# Nanobody variants against a Cloacimonadota acylphosphatase

Target, acylphosphatase from a Cloacimonadota bacterium: MAVWELTVTGRVQGVGFRWFVKRLALGMEVTGWVRNMPDSSVLVLAQAQEDVLNVFVSLMRLGNSRASVAKIDISPLDDSKDYYDFEIRK

Starting nanobody (VHH): QVQLVESGGGLVQAGGSLRLSCAASGFINDDNMLAWYRQAPGKEREWVAAIISGLRLTKYADSVKGRFTISRDNAKNTVYLQMNSLKPEDTAVYYCYVFTGTEYWGQGTQVTVSA

Predicted complex (target, then binder):
């Protein structure tokens, strides 16, 4: 199991992107959360096996029909709690 | 570490075809996504086609469906973009992309489609 903090930049707020991320995560059994950030980026915390996280990020990078993902910054985390669901946070 | 080198760009008449190649150096497994992006002058870089061969998954942008085909030759560590029925709107710099846990981009190859 690995935990990655993902900072997603581009046209990613107000376009249904957090719901797209949640739907993707649930379909792949990725746990964690997603939230909008004040700087217009989206922050995602994702927990899964590392090979699953690679595919999750790849598909998230393509976005939904209304979003335009410009960049994803990946920060692996060493110590984190376990996550059992995937939620949208305010 | 992965390095990507695109080739096959050039000038072509509308309705013509081109085949882009991206040779990868370094390790890329079946579960890594390879993709082509493009950027026209004054526009945002946009994805065009993506492949994850371990999942037998290919995806295309709506603007190129039915005209472009992405494929991968694992033995040569190379990804291709076959571009048919080219339009002036396809004029752009085309970039190879791979995600292995890190994002890697090629230098780009120019495709110009004349009317």
């Amino acid at each position: 199991m690995a935990v990655w903090e993902l900072t997603v930049t581009g046209r990613v707020q107000g376009v249904g992107f957090r719901w797209f991320v949640k739907r993707l995560a649930l379909g792949m059994e990725v746990t964690g959360w997603v939230r909008n950030m004040p700087d217009s980026s989206v922050l995602v915390l994702a927990q899964a096996q590392e090979d699953v996280l690679n595919v999750f990020v790849s598909l998230m990078r393509l976005g939904n029909s209304r979003a335009s993902v410009a960049k994803i910054d990946i920060s692996p985390l060493d110590d984190s709690k376990d996550y059992y669901d995937f939620e949208i946070r305010k | 570490q992965v390095q990507l080198v695109e080739s096959g760009g050039g000038l072509v008449q509308a309705g013509g075809s081109l085949r882009l190649s991206c040779a990868a150096s370094g390790f890329i497994n079946d579960d890594n996504m390879l993709a082509w992006y493009r950027q026209a002058p004054g526009k945002e870089r946009e994805w065009v086609a993506a492949i994850i061969s371990g999942l037998r998954l290919t995806k295309y942008a709506d603007s190129v469906k039915g005209r472009f085909t992405i494929s991968r030759d694992n033995a040569k560590n190379t990804v291709y973009l076959q571009m048919n029925s080219l339009k002036p709107e396809d004029t752009a710099v085309y970039y190879c992309y791979v995600f292995t846990g890190t994002e890697y981009w090629g230098q780009g190859t120019q495709v110009t489609v004349s009317a």

The site spans a target helix, from D51 to L62, and neighboring strands. At the start, binder M33, W47, A50 and K59 surround target L62, while binder Y37, Y97, E103 and W105 meet target R61. Binder E44 forms a salt bridge with target R11.

All structures here are computed, and every effect on binding is a prediction drawn from them. Numbering is sequential along each chain, with no antibody scheme. Edits always refer to the binder.

## CDR2 and CDR3 along the helix

The predicted outcome of L57V, F99K and E103L together is a large loss of binding. No reliable pose emerges. In CDR3, F99 had rested on target N54, V57 and I74, and E103 had paired with target R61, whereas L57 in CDR2 had no stable contact. Placing a charge on a largely nonpolar patch and removing a salt bridge could each be costly.

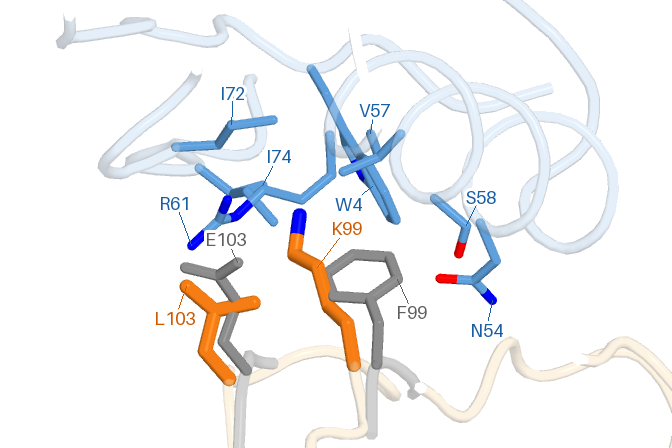
F99K and E103L laid onto the earlier pose near target V57, R61 and I74, with old side chains gray, new ones orange and target residues blue. Each close-up shows one of several predicted models, with close polar atoms joined by dashes; the description keeps to bonds found in a majority of the models.

If A50V, I52W and F99I are tested together, the variant is expected to fall far behind the starting design. Its placement is uncertain. In CDR2, A50 had touched target L62 and I52 had grazed target V55 and L59, so larger side chains may crowd the helix, although F99I could also contribute.

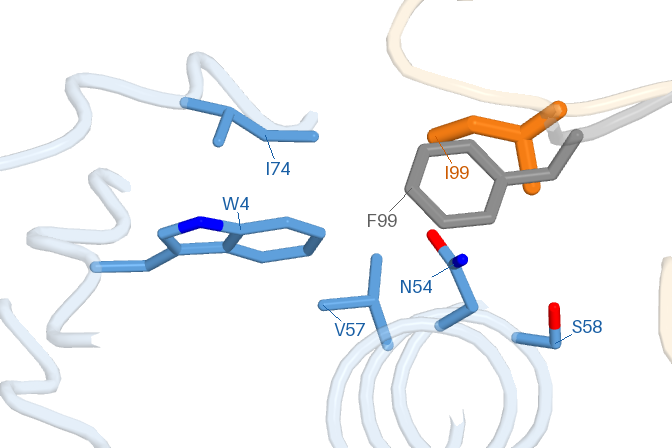
F99I laid onto the earlier pose near target N54, V57 and I74.

Benchmarked against the starting design, the I52V and T100S variant ranks far lower for predicted binding. It has no dependable pose. Each edit removes only a methyl-sized group from a marginal contact, with target V55 and L59 for I52 and target N54 for T100 in CDR3, so the contacts do not explain the loss.

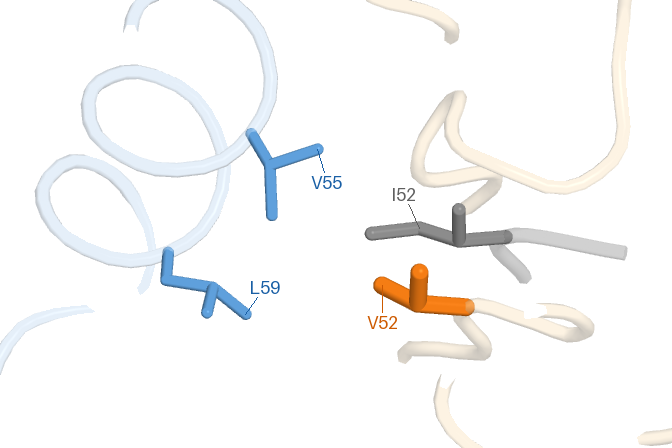
I52V beside target V55 and L59.

Next to the starting design, the I52Y and F99L variant is predicted to bind far worse. It too lacks a credible pose. A bulky ring arrives beside target V55 and L59 while another leaves target V57 and I74, and the two effects cannot be separated here.

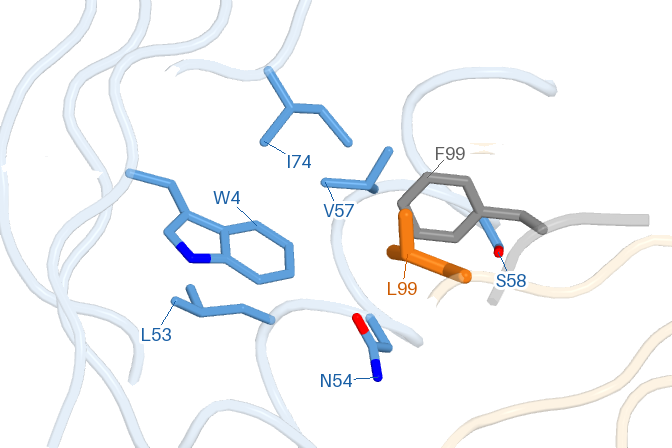
F99L near target N54, V57 and I74.

According to the prediction, the L57N and G101S variant binds far worse than the starting design. No pose is established. Binder L57 had no lasting contact, but the backbone of G101 in CDR3 had hydrogen-bonded to target N54. Serine might restrict a loop shape that glycine allows.

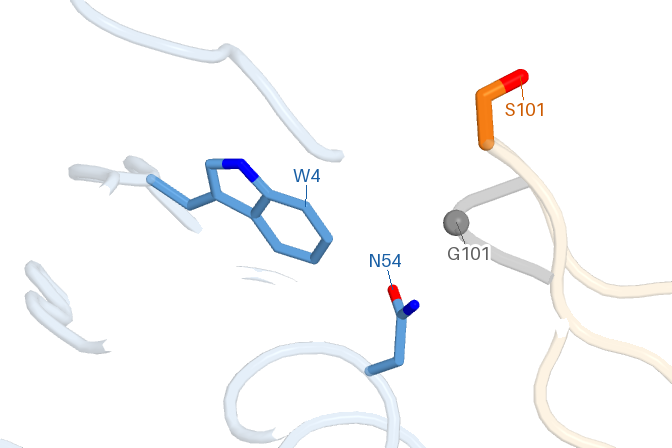
G101S near target W4 and N54.

For I52L, F99R and G101S combined, predicted affinity declines steeply from the starting design. The complex is again poorly defined. Arginine brings charge to the patch around target V57, while the other edits alter residues beside target V55 and N54. None can be singled out.

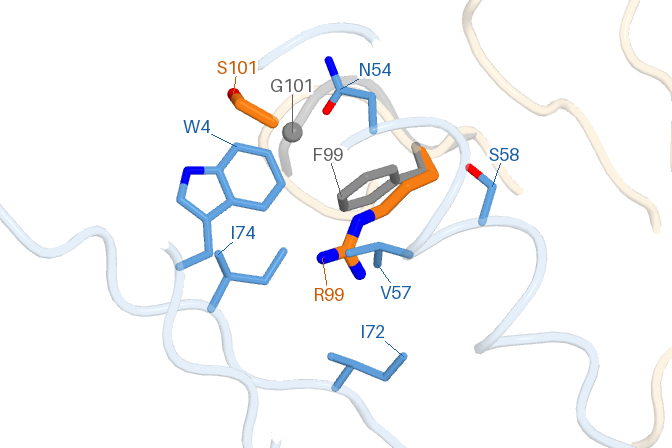
F99R and G101S laid onto the earlier pose near target N54, V57 and I74.

## Around target D51 and N54

The predicted outcome of D31S is a large improvement in binding. In CDR1, D31 had placed its negative charge close to target D51. Neutral serine only brushes target D51 and V55, which suggests that the benefit is relief of repulsion. Against target R61, binder E103 gains packing and binder Y37 loses it. D31S is carried forward.

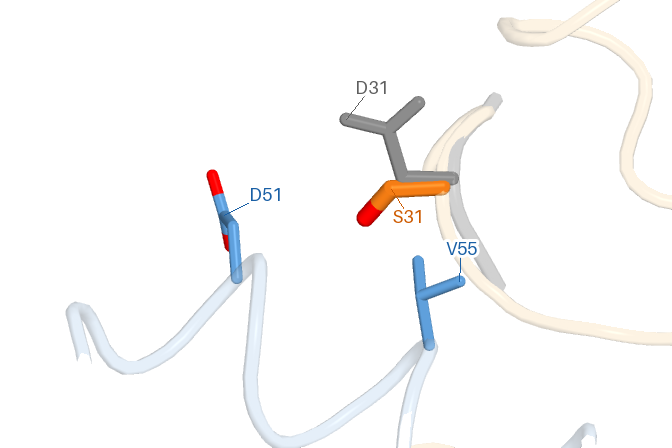
D31S beside target D51 and V55.

If F99L is tested alone on this background, it should come out ahead of the best design so far in predicted binding. Phenylalanine had reached target W4, N54, V57 and I74, whereas leucine keeps only V57. Binder G101 loses its hydrogen bond to target N54, but binder S31 gains one and touches target D51, and binder I52 settles against target V55. The smaller side chain may let the other loops seat better. F99L is kept, although it appeared earlier in a losing pair.

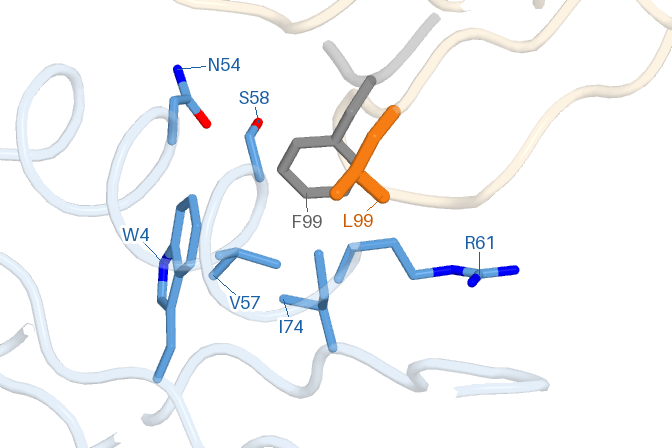
F99L near target W4, N54, V57 and I74.

Benchmarked against the best design so far, the N32T, M33S and A50L variant ranks far lower for predicted binding. In CDR1, position 32 loses its faint contact with target N54, and position 33 trades packing on target S58, R61 and L62 for a hydrogen bond to S58. Binder L50 still touches target L62, but binder W47 loses its hydrogen bond to that residue's backbone and binder K59 loses its packing there. Disruption around target L62 plausibly outweighs new CDR3 contacts with target N54 and S58.

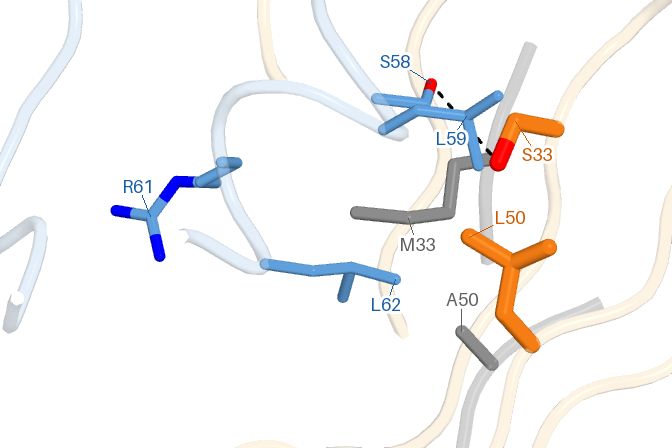
M33S and A50L near target S58, R61 and L62.

## The CDR loops at the rim

Next to the best design so far, the D30N and G54L variant is predicted to bind better. In CDR2, leucine now rests against target D51, where glycine had no stable contact. Position 30 in CDR1 stays clear of the target but sheds a negative charge. Added packing or weaker long-range repulsion could account for the gain, and both edits are retained.

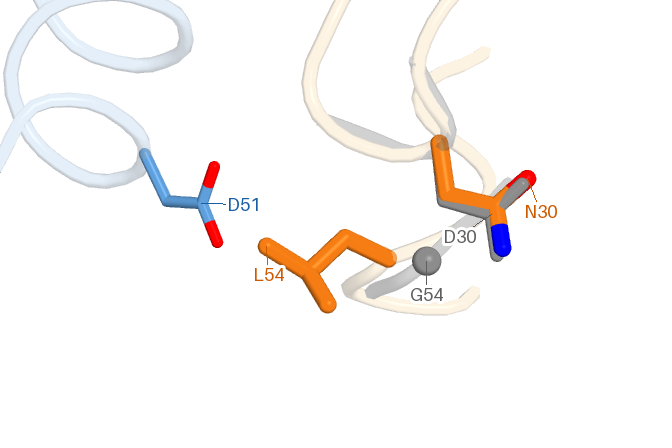
G54L and D30N with target D51.

According to the prediction, the T100R variant binds about as well as the best design so far. Neither side chain at this CDR3 position holds a contact with the target, consistent with an exposed site. Binder E103 gains packing on target R61, but the edit is not adopted.

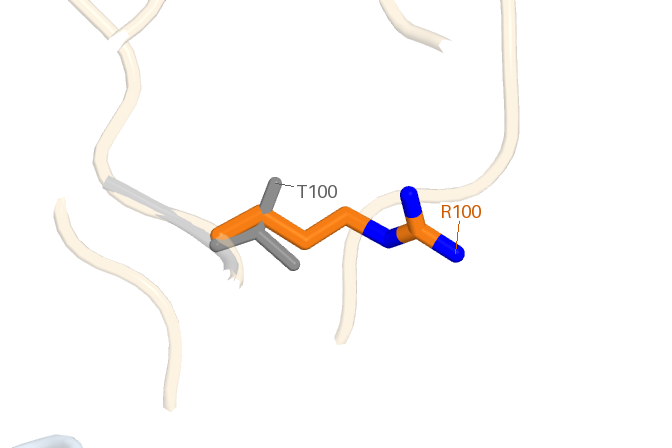
T100R, with no target residue close enough to be drawn.

For N29F, predicted affinity drops sharply from the best design so far. In CDR1, N29 had skimmed target D51, whereas phenylalanine makes no lasting contact. Binder S31 loses its packing on target D51 and its hydrogen bonds to target D51 and N54. New contacts with target L59 and W4 apparently do not compensate in this background.

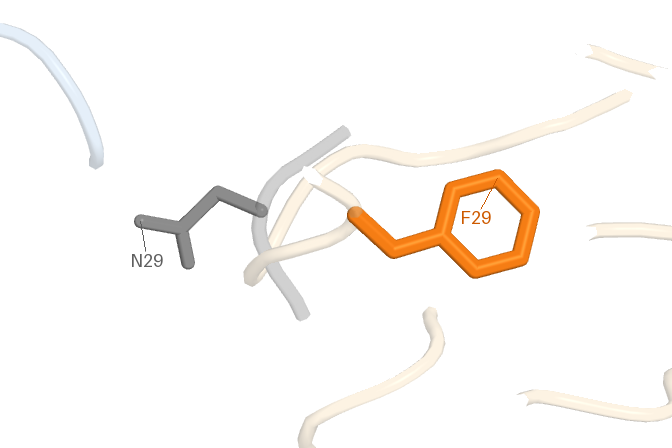
N29F with the old binder laid onto the new pose and no target residue close enough to be drawn.

The predicted outcome of N29F, N32A and T100R together is an improvement in binding. Binder F29 and R100 remain off the target, and binder S31 loses the same contacts as before. However, binder A32 now packs against target N54, which asparagine had only grazed. Binder I52 also meets target S58 and L59, and binder L54 reaches target V55. Alanine may allow a closer fit that accommodates F29, though N32A is never tested alone. All three edits are carried forward.

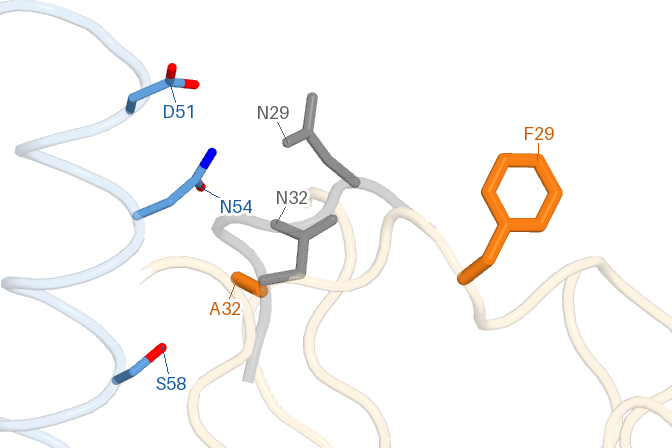
N32A and N29F near target D51, N54 and S58.

## The helix face and adjacent strand

If L99M is tested, it is expected to bind far less well than the best design so far. Methionine keeps the contact with target V57 and adds target N54, while binder Y37 regains target R61 and binder E103 loses target K71. These shifts do not clearly explain so large a loss, although branched leucine may fit more precisely than a flexible chain.

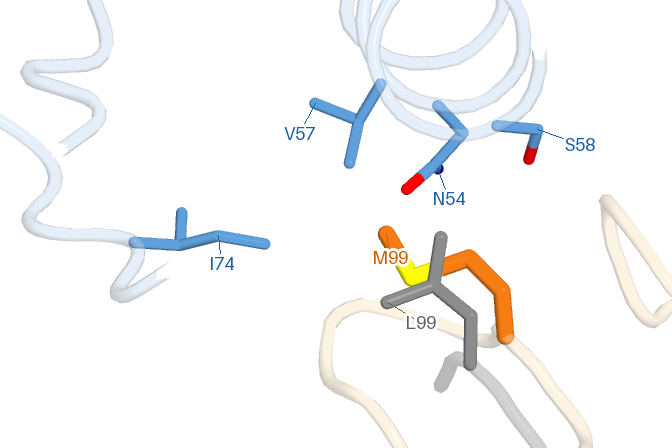
L99M near target N54, V57 and I74.

Benchmarked against the best design so far, the M33L, L54F and L55G variant ranks far lower for predicted binding. No reliable pose remains. Binder M33 had covered target S58, R61 and L62, binder L54 had touched target D51 and V55, and binder L55, also in CDR2, had shared V55. Reshaping two side chains and deleting the third probably spoils the fit along the helix.

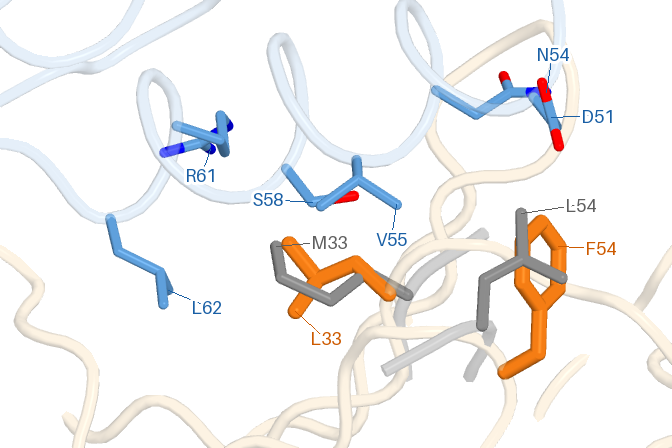
M33L and L54F near target D51, V55, S58 and L62.

Next to the best design so far, the E103T variant is predicted to bind far worse. Its pose is uncertain. Glutamate had packed against target R61, K71 and I72, with a salt bridge to R61 and a hydrogen bond to the I72 backbone. Short, neutral threonine likely cannot replace this link between helix and strand.

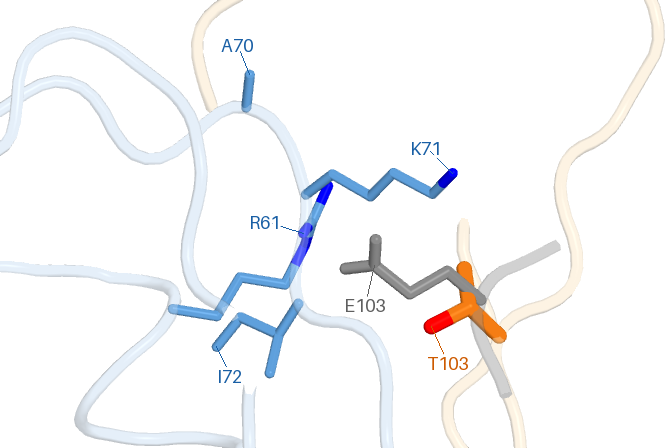
E103T near target R61, K71 and I72.

According to the prediction, the L55I and L99D variant binds far worse than the best design so far. It cannot be placed with confidence. The two leucines had covered target V55 and V57, respectively. A carboxylate against valine is the likelier problem, but the altered branching at position 55 may also matter.

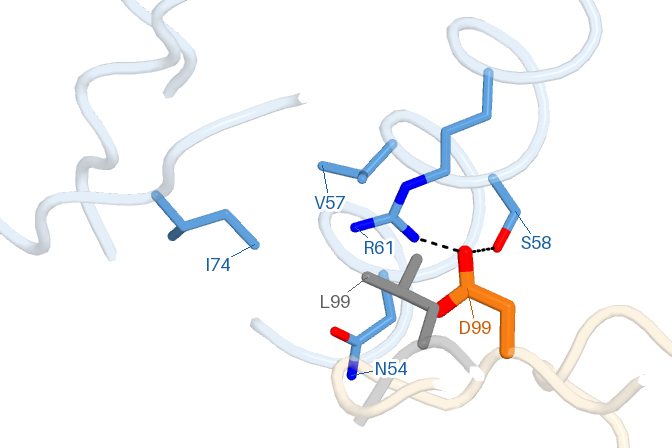
L99D near target N54, V57 and I74.

## The assembled interface

The best design overall carries N29F, D30N, D31S, N32A, G54L, F99L and T100R. It has a confidently modeled interface and is predicted to bind far better than the start.

Its sequence is: QVQLVESGGGLVQAGGSLRLSCAASGFIFNSAMLAWYRQAPGKEREWVAAIISLLRLTKYADSVKGRFTISRDNAKNTVYLQMNSLKPEDTAVYYCYVLRGTEYWGQGTQVTVSA

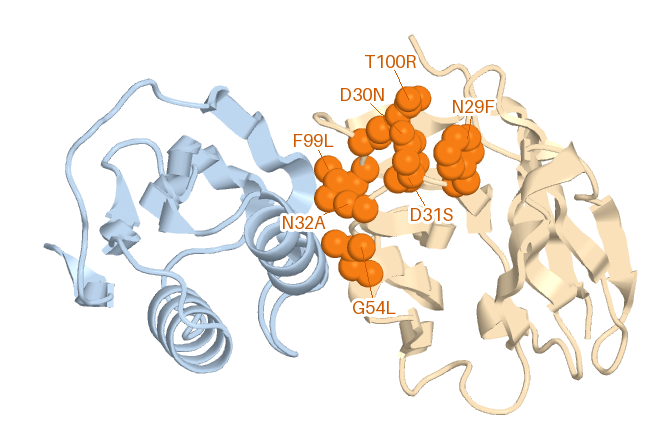
The whole final complex, with the target pale blue, the binder pale orange and side chains that differ from the start as orange spheres.

## What this target wants

The predictions favor nonpolar cover along the target helix. Binder I52, L54 and L55 lie over target V55, S58 and L59, while binder M33, W47, A50 and K59 enclose target L62. Against target V57, leucine at binder position 99 is preferred to phenylalanine or methionine. Near target D51 and N54, small neutral side chains are favored: serine at binder position 31 and, in combination with other edits, alanine at 32.

Binder E103 supplies the favored acidic partner for target R61, flanked by binder Y97 and W105. Binder E44 pairs with target R11 throughout the starting and final interfaces, though it is never varied.

The predictions argue against an acid at binder position 31, loss of glutamate at 103, and N29F on its own. Charge at position 99 and replacements of binder M33, A50, I52 or L55 also fare poorly, but only alongside other edits, so those cautions are less certain.